# Fitting a nanobody to adenylyl-sulfate kinase

How can a binder hold a surface that mixes acidic side chains, exposed backbone and aromatic rings? Polar groups need well-placed partners to repay the water they shed, while rings favor close, shape-matched cover. This site on adenylyl-sulfate kinase from Spirosoma, where a loop and strand lie beside a helix, poses both problems to a nanobody.

Target sequence: MNTNAIVIWLTGLSGAGKTTIAQELVRQLSRQGVKACNLDGDQLRKGLNANLSYSEADRTENVRRTAEVAKLMADNGIVPIVSLISPTQAMRSLARSIVSDHRFVLVYVNAPLALCEQRDVKQLYKKARLGLVTQFTGIDAAYEAPHDYDIELLTAYQDVLTCTASIQQYITHAYSTIDQ

Starting nanobody: QVQLQESGGGLVQAGGSLTLSCAVSGLTFRLIYMGWFRQAPGKEREFVAAIGGIGGNTYYTDSVKGRFTISRDNAKNTVFLQMNSLKPEDTAVYYCAAATYGGPRSLRRRQIALYWGQGTQVTVSS

This is the structural model for those sequences.
Amino acid sequence: MNTNAIVIWLTGLSGAGKTTIAQELVRQLSRQGVKACNLDGDQLRKGLNANLSYSEADRTENVRRTAEVAKLMADNGIVPIVSLISPTQAMRSLARSIVSDHRFVLVYVNAPLALCEQRDVKQLYKKARLGLVTQFTGIDAAYEAPHDYDIELLTAYQDVLTCTASIQQYITHAYSTIDQ
Amino acid sequence: QVQLQESGGGLVQAGGSLTLSCAVSGLTFRLIYMGWFRQAPGKEREFVAAIGGIGGNTYYTDSVKGRFTISRDNAKNTVFLQMNSLKPEDTAVYYCAAATYGGPRSLRRRQIALYWGQGTQVTVSS
């Protein structure tokens, strides 16, 4: 076994800030000489997950594939930083079980629906309200807020650098306790 | 400078009640996670209860569920632990803990940096 590697899994509504936080964290880790890779749900759907719809079954398969990629990265010394809605507890539990050889760090990117809708990155909330996109999490599909998260990021109150600092403090502390 | 000051410990008979308090200074209290841990003689410090900042969600170890209640007063920058139906097994030094990042799971598992109080002794006689 190659280490107790850390898998960073960001969950939250569309528009909560997951991708922005993940991209900044990858940049910061790269400057520290740490290999990291953002596994972004939208980007994965342009390649590996291009054949998946937004049905619950296919959202679960999206989570499963992403967790398997994250496991392979972690096994090979690359810190996976997942930015994926992962709306149900069952989906997040599946991801945790797949990467169980490593430290799965659940990061709840907590932004109120109203704020996410006001931000409306990529016009997705507008399209969902018009019925052009169905099964949209937060509109006509449920988001189950996690209770068992390791890190909460309150993007209504905290900027990107504060959010990445919280994750970095967790990572630094985890490596300190591993040496014990 | 961050300070956590516990109070309210003491000697109590089994079945009795105590309220512990922890006053916090040097942090933005409403945003932080607060918890109580305890350490019995010869044992490792163990998690008792936690309360989140904005959401106010509470978490308890199984042995205290239904008997202990954690609460917070943001106006007084104080967290409380109401302990009812006390048992001799609850005898320990109780420590207040605070975290400026993380969440309930990482706090409970001590996987984040914690600020600690000095501790207050609770002794439950049979």
């Amino acid at each position: 076994m190659n280490t107790n590697a850390i898998v960073i899994w960001l969950t939250g509504l569309s528009g909560a800030g997951k991708t922005t936080i993940a991209q900044e964290l990858v940049r910061q880790l790269s400057r520290q000489g740490v290999k990291a890779c953002n596994l972004d749900g939208d980007q994965l759907r342009k390649g590996l997950n291009a054949n998946l719809s937004y049905s619950e079954a296919d959202r679960t398969e999206n989570v499963r594939r992403t967790a398997e990629v994250a496991k392979l990265m972690a096994d090979n010394g690359i810190v996976p930083i997942v930015s994926l809605i992962s709306p149900t507890q069952a989906m997040r539990s599946l991801a945790r079980s797949i990467v169980s050889d490593h430290r799965f760090v659940l990061v709840y990117v907590n932004a109120p629906l109203a704020l996410c809708e006001q931000r409306d990155v990529k016009q997705l909330y507008k399209k969902a309200r018009l019925g052009l996109v169905t099964q949209f999490t937060g509109i006509d599909a449920a988001y189950e807020a996690p209770h068992d998260y390791d890190i909460e990021l309150l993007t209504a109150y905290q900027d990107v650098l504060t959010c990445t600092a919280s994750i970095q403090q967790y990572i630094t502390h985890a490596y300190s306790t591993i040496d014990q | 400078q961050v300070q956590l000051q516990e109070s309210g410990g003491g000697l109590v008979q089994a079945g009795g009640s105590l309220t512990l308090s922890c006053a916090v200074s040097g942090l933005t209290f409403r945003l932080i996670y607060m918890g109580w841990f305890r350490q019995a003689p010869g044992k490792e410090r163990e998690f008792v209860a936690a309360i989140g900042g904005i959401g106010g969600n509470t978490y308890y170890t199984d042995s205290v569920k239904g008997r202990f209640t954690i609460s917070r007063d943001n106006a007084k920058n104080t967290v409380f632990l109401q302990m009812n139906s006390l048992k001799p097994e609850d005898t320990a030094v109780y420590y207040c803990a605070a975290a400026t990042y993380g969440g309930p799971r990482s706090l409970r598992r001590r996987q984040i940096a914690l600020y600690w109080g000095q501790g207050t002794q609770v002794t439950v006689s049979s």

All structures and binding effects here are computational predictions, with no experimental measurements behind them. Numbering is sequential along each chain, with no antibody scheme applied. Substitutions are always in the nanobody, and residues numbered above 126 are always the target's.

Each variant is built on and compared with the baseline, the best design so far. At the start, the nanobody's CDR3 loop runs along target residues Asp148 to Glu152 and rests against Tyr170 on the helix.

## Variant 1

Q: True or false: the Tyr101→Phe, Ala113→Leu variant is predicted to bind less tightly than the baseline.

A: False; predicted binding is roughly equal, so the baseline stays. In CDR3, Phe101 keeps tyrosine's contacts with the target's Ser166, Gln169 and Tyr170 and adds Ile151, suggesting that the hydroxyl is dispensable. Leu113, like alanine, only grazes His173. New hydrogen bonds from Tyr33 and Tyr59 to the target's Tyr149 bring no net gain.

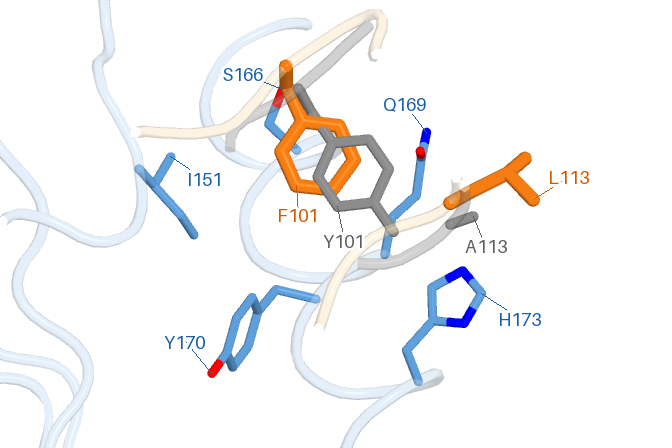
Tyr101→Phe and Ala113→Leu near Ile151, Ser166, Gln169, Tyr170 and His173, with old side chains gray, new ones orange and target residues blue. Throughout, dashed lines are the polar contacts of just the one model drawn; some don't hold up in repeat predictions, and the text doesn't count them.

## Variant 2

Q: What happens to binding with Tyr101→Ala and Ala113→Phe?

A: It likely falls sharply. Ala101 reaches only the target's Ser166, and Phe113 finds no lasting partner. The nanobody shifts, gaining contacts through Thr100 and Leu114 but losing Gln111's hold on Tyr170. The missing ring at 101 is a plausible cause, though Phe113 may contribute.

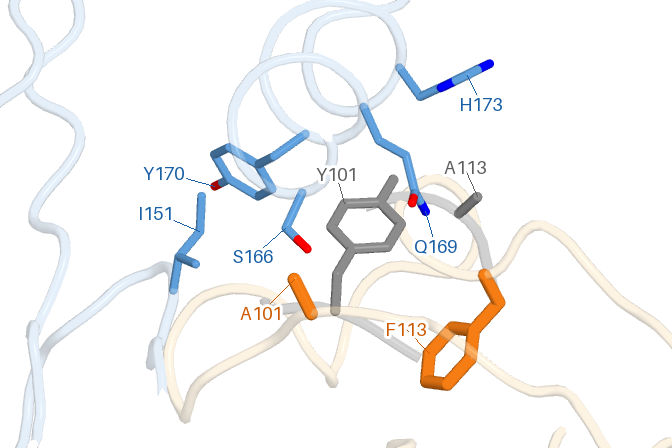
Tyr101→Ala and Ala113→Phe near the target's Ile151, Ser166, Gln169, Tyr170 and His173.

## Variant 3

Q: Would Ser106→His and Gln111→Thr strengthen the nanobody's grip?

A: No, the predicted grip is far weaker, and no reliable bound structure emerges. In the baseline, Ser106 hydrogen-bonds to the target's Asp150 backbone and touches Tyr170, while Gln111 hydrogen-bonds to Tyr170. Histidine may be too bulky for the first role, or threonine too short for the second.

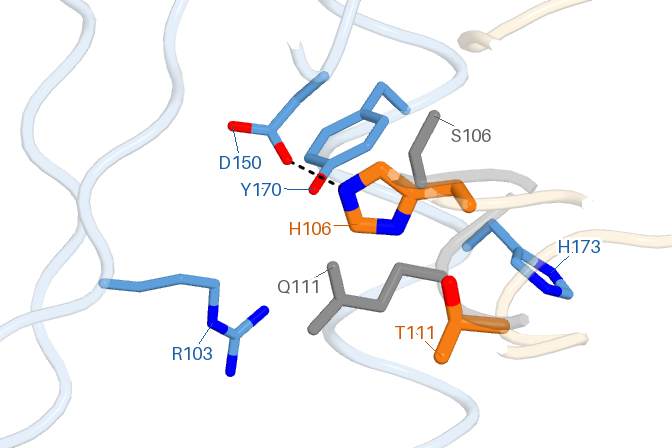
Ser106→His and Gln111→Thr near the target's Arg103, Asp150, Tyr170 and His173.

## Variant 4

Q: Is the Tyr59→Thr, Ile112→Leu variant a poorer binder than the baseline?

A: Yes, it is predicted to be much poorer, with its placement uncertain. Tyr59, in CDR2, only brushes the target's His147 and Tyr149, while Ile112 leans on Tyr170. Leucine branches farther from the backbone and may fit that ring differently, but the contacts do not explain so large a loss.

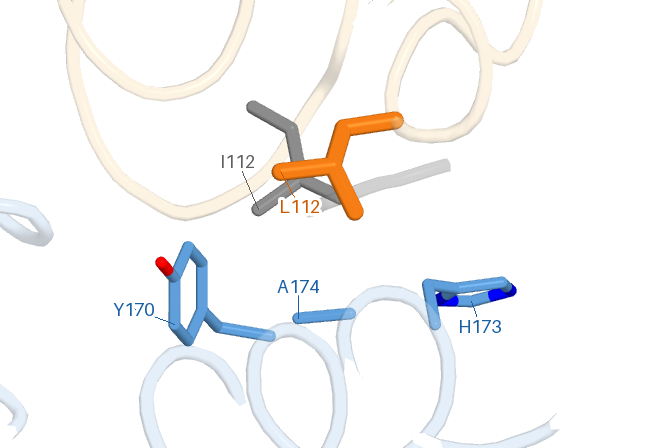
Ile112→Leu near the target's Tyr170, His173 and Ala174.

## Variant 5

Q: Are Ile54→Gly and Ile112→Val likely to harm binding?

A: No, they are likely beneficial, and both enter the baseline. Val112 keeps the contact with the target's Tyr170 and adds a hydrogen bond from its backbone to His173. In CDR2, Gly54 gives up only a glancing touch on Leu154. Nearby, Asn57 gains a hydrogen bond to Tyr149, and Gln111 reaches Ala174. Smaller side chains may let both loops settle closer, though the credit cannot be divided.

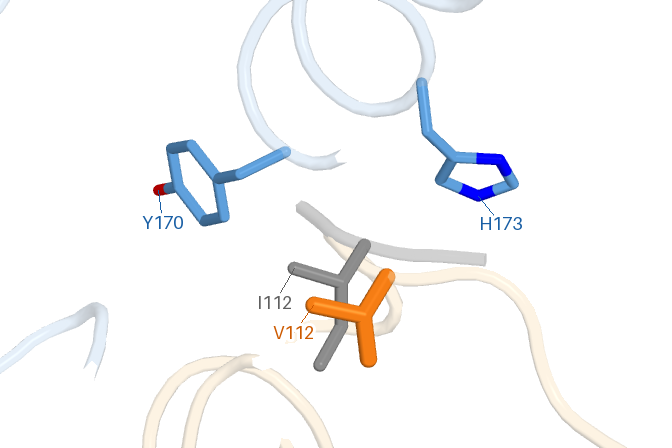
Ile112→Val near the target's Tyr170 and His173.

## Variant 6

Q: True or false: Arg105→Pro with Ser106→Arg is expected to loosen binding.

A: True, and greatly; the model cannot place this variant with confidence. Although Arg105 sits near the target's like-charged Arg96, it forms a salt bridge with Asp150 and touches Asp148. Proline removes that charge and constrains the backbone, while arginine at 106 may crowd the space that serine occupies.

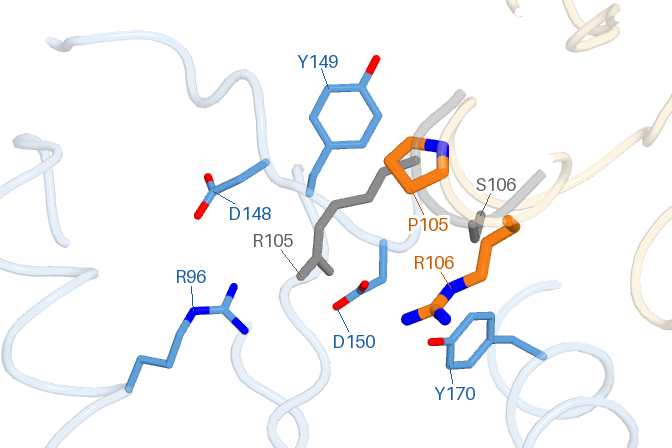
Arg105→Pro and Ser106→Arg laid onto the earlier pose, near the target's Arg96, Asp148, Tyr149, Asp150 and Tyr170.

## Variant 7

Q: What happens to binding with Tyr59→Trp and Arg110→Gly?

A: It likely goes up, and this pair is carried forward. In the baseline, Tyr59 hydrogen-bonds to the backbone of the target's His147. Trp59 instead lies against His147 and Asp148, and Thr58's backbone gains a hydrogen bond to His147. Position 110 only skims His173 either way. The broader ring may cover the target loop better, but an effect of glycine cannot be excluded.

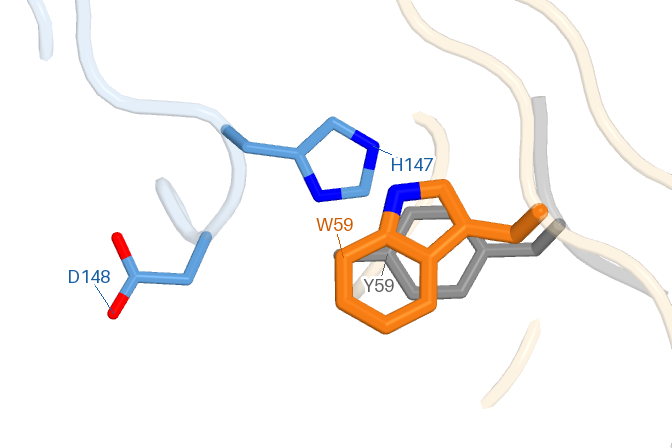
Tyr59→Trp near the target's His147 and Asp148.

## Variant 8

Q: Would Ser106→Tyr and Ala113→Leu tighten the grip?

A: No, the predicted grip weakens severely, leaving no dependable pose. Position 113 has little contact with the target, and leucine there was tolerated in variant 1. Suspicion therefore falls on Tyr106, whose ring may not fit between the target's Asp150 and Tyr170.

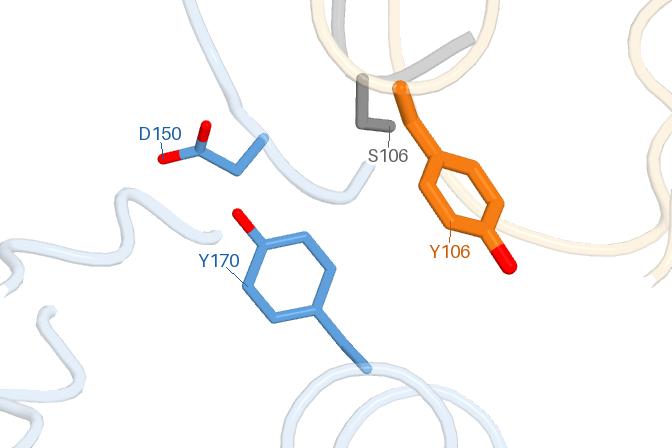
Ser106→Tyr near the target's Asp150 and Tyr170.

## Variant 9

Q: Is the Tyr33→Arg, Gln111→Lys variant a poorer binder?

A: Yes, far poorer by prediction, and its binding arrangement is unresolved. In the baseline, Tyr33 in CDR1 hydrogen-bonds to the target's Glu152, while Gln111 bonds to Tyr170 and touches Ala174. Arginine might seem a natural partner for glutamate, but charges need suitable geometry, and lysine may suit the helix less than a neutral amide does.

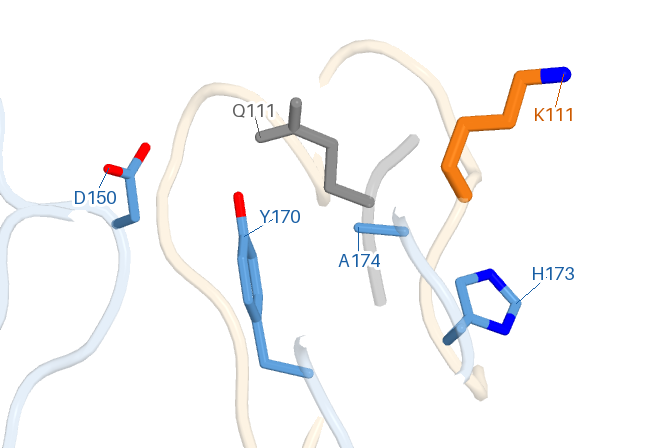
Gln111→Lys laid onto the earlier pose, near the target's Asp150, Tyr170, His173 and Ala174.

## Variant 10

Q: Are Tyr33→His and Gly55→Ala likely to be harmful?

A: No, they are likely beneficial, and the baseline adopts both. His33 loses tyrosine's hydrogen bond and barely reaches the target's Glu152. However, the backbones at 54 and 55, previously without steady contacts, now both hydrogen-bond to Glu152, while Asn57 gives up its hydrogen bonds to His147. The shorter ring may make room for CDR2, or alanine may steady that loop.

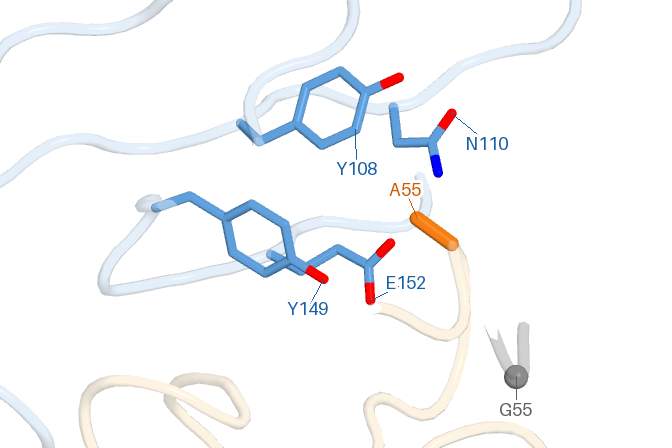
Gly55→Ala, with the old binder laid onto the new pose, near the target's Tyr108, Asn110, Tyr149 and Glu152.

## Variant 11

Q: True or false: the Gly54→Ser, Ala55→Arg variant is predicted to bind less tightly.

A: True, it is modelled as weaker. Ser54 still hydrogen-bonds to the target's Glu152, but the backbone bonds from both positions disappear and Arg55 makes no lasting contact. Asn57 regains a bond to the His147 backbone, which does not compensate. Glu152 seems better served here by backbone than by an added positive charge.

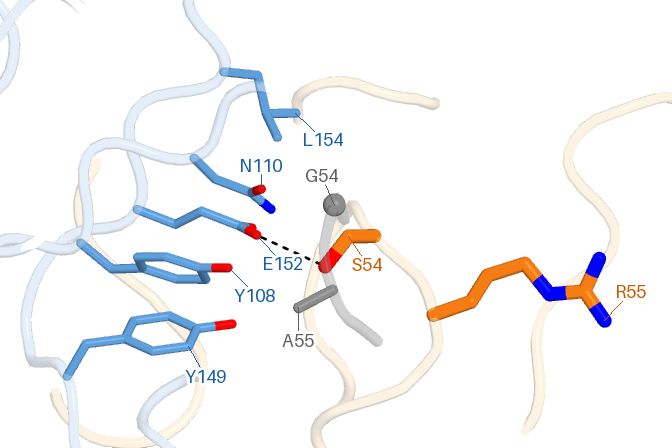
Gly54→Ser and Ala55→Arg near the target's Tyr108, Asn110, Tyr149, Glu152 and Leu154.

## Variant 12

Q: What happens to binding with Gly53→Arg and Pro104→Asn?

A: It likely drops steeply, and no trustworthy complex is found. Gly53 sits at the edge of the target's Glu152, where a long side chain could disturb the neighboring backbone bonds. Pro104 rests against Tyr149, and asparagine lacks its rigid, nonpolar ring. Either change could be responsible.

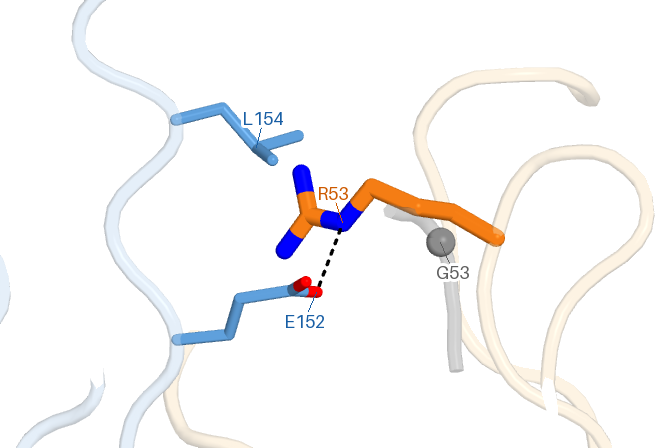
Gly53→Arg near the target's Glu152 and Leu154.

## Variant 13

Q: Would Tyr101→Asp and Arg109→Gln strengthen the grip?

A: No, the computed grip is much weaker and the pose is in doubt. Arg109 has no steady target contact to lose, whereas Tyr101 covers the target's Ser166, Gln169 and Tyr170. Aspartate is short, charged and costly to bury. Together with the phenylalanine and alanine variants, this suggests that position 101 needs a ring.

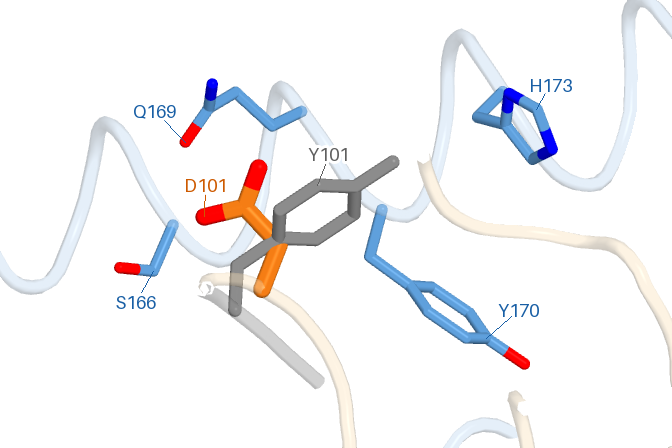
Tyr101→Asp laid onto the earlier pose, near the target's Ser166, Gln169, Tyr170 and His173.

## Variant 14

Q: Is the Asn57→Asp, Gly103→Phe variant a poorer binder?

A: Yes, it is expected to be far poorer, with no clear docking position. Asn57 touches the target's His147 and hydrogen-bonds to Tyr149; aspartate would bring a negative charge to an already acidic loop. Gly103 pairs backbone to backbone with Asp150, a close approach that phenylalanine could obstruct.

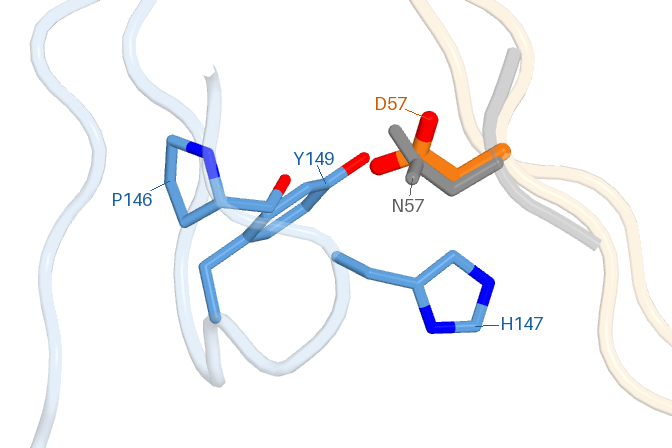
Asn57→Asp laid onto the earlier pose, near the target's Pro146, His147 and Tyr149.

## Variant 15

Q: Are Gly53→Tyr and Ser106→Val likely to harm binding?

A: Yes, likely very harmful, and the model settles on no convincing pose. Tyrosine adds bulk where glycine just meets the target's Glu152. Valine is compact, but lacks the hydroxyl that lets Ser106 bond to the Asp150 backbone. Both explanations agree with earlier variants, though neither is isolated.

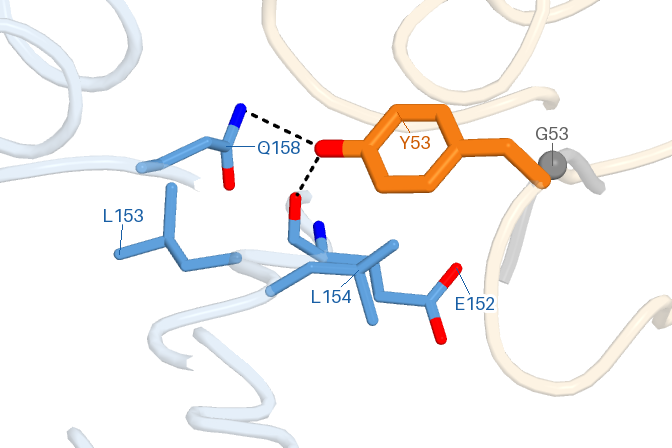
Gly53→Tyr near the target's Glu152, Leu153, Leu154 and Gln158.

## What the target asks of a binder

The best design is variant 10, which carries Tyr33→His, Ile54→Gly, Gly55→Ala, Tyr59→Trp, Arg110→Gly and Ile112→Val. It is predicted to bind far better than the starting nanobody, with a confidently modelled interface.

Final nanobody: QVQLQESGGGLVQAGGSLTLSCAVSGLTFRLIHMGWFRQAPGKEREFVAAIGGGAGNTWYTDSVKGRFTISRDNAKNTVFLQMNSLKPEDTAVYYCAAATYGGPRSLRRGQVALYWGQGTQVTVSS

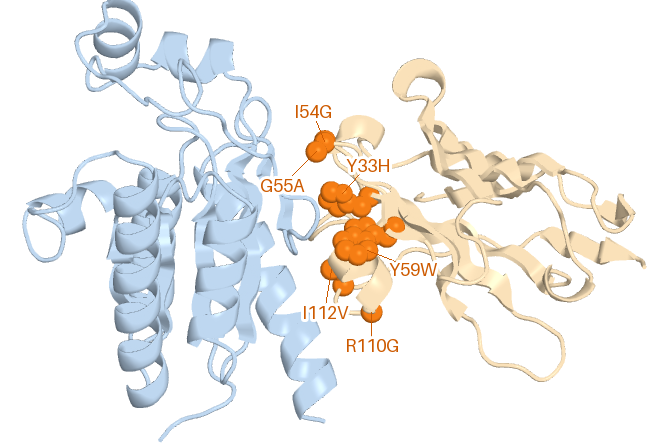
The final complex, with the target pale blue, the nanobody pale orange and side chains that differ from the start as orange spheres.

Along the target's acidic stretch, the predictions favor small residues that bring the backbone close. The nanobody's Gly102 and Gly103 pair with the backbones of Glu152 and Asp150, and Gly54 and Ala55 offer their backbones to Glu152. Arg105 supplies the salt bridge to Asp150, with a small hydroxyl-bearing residue, Ser106, beside it.

Against the target helix, they favor an aromatic ring at 101, a neutral amide at 111 and a compact valine at 112, all meeting Tyr170. Trp59, Asn57 and Pro104 cover His147 to Tyr149, and CDR1's Arg30 and Leu31 touch Tyr157.

Since every substitution came paired, the cautions are inferences. The predictions argue against bulk at 53, 103 and 106, losing the ring at 101 or the charge at 105, and adding arginine merely because Glu152 is nearby.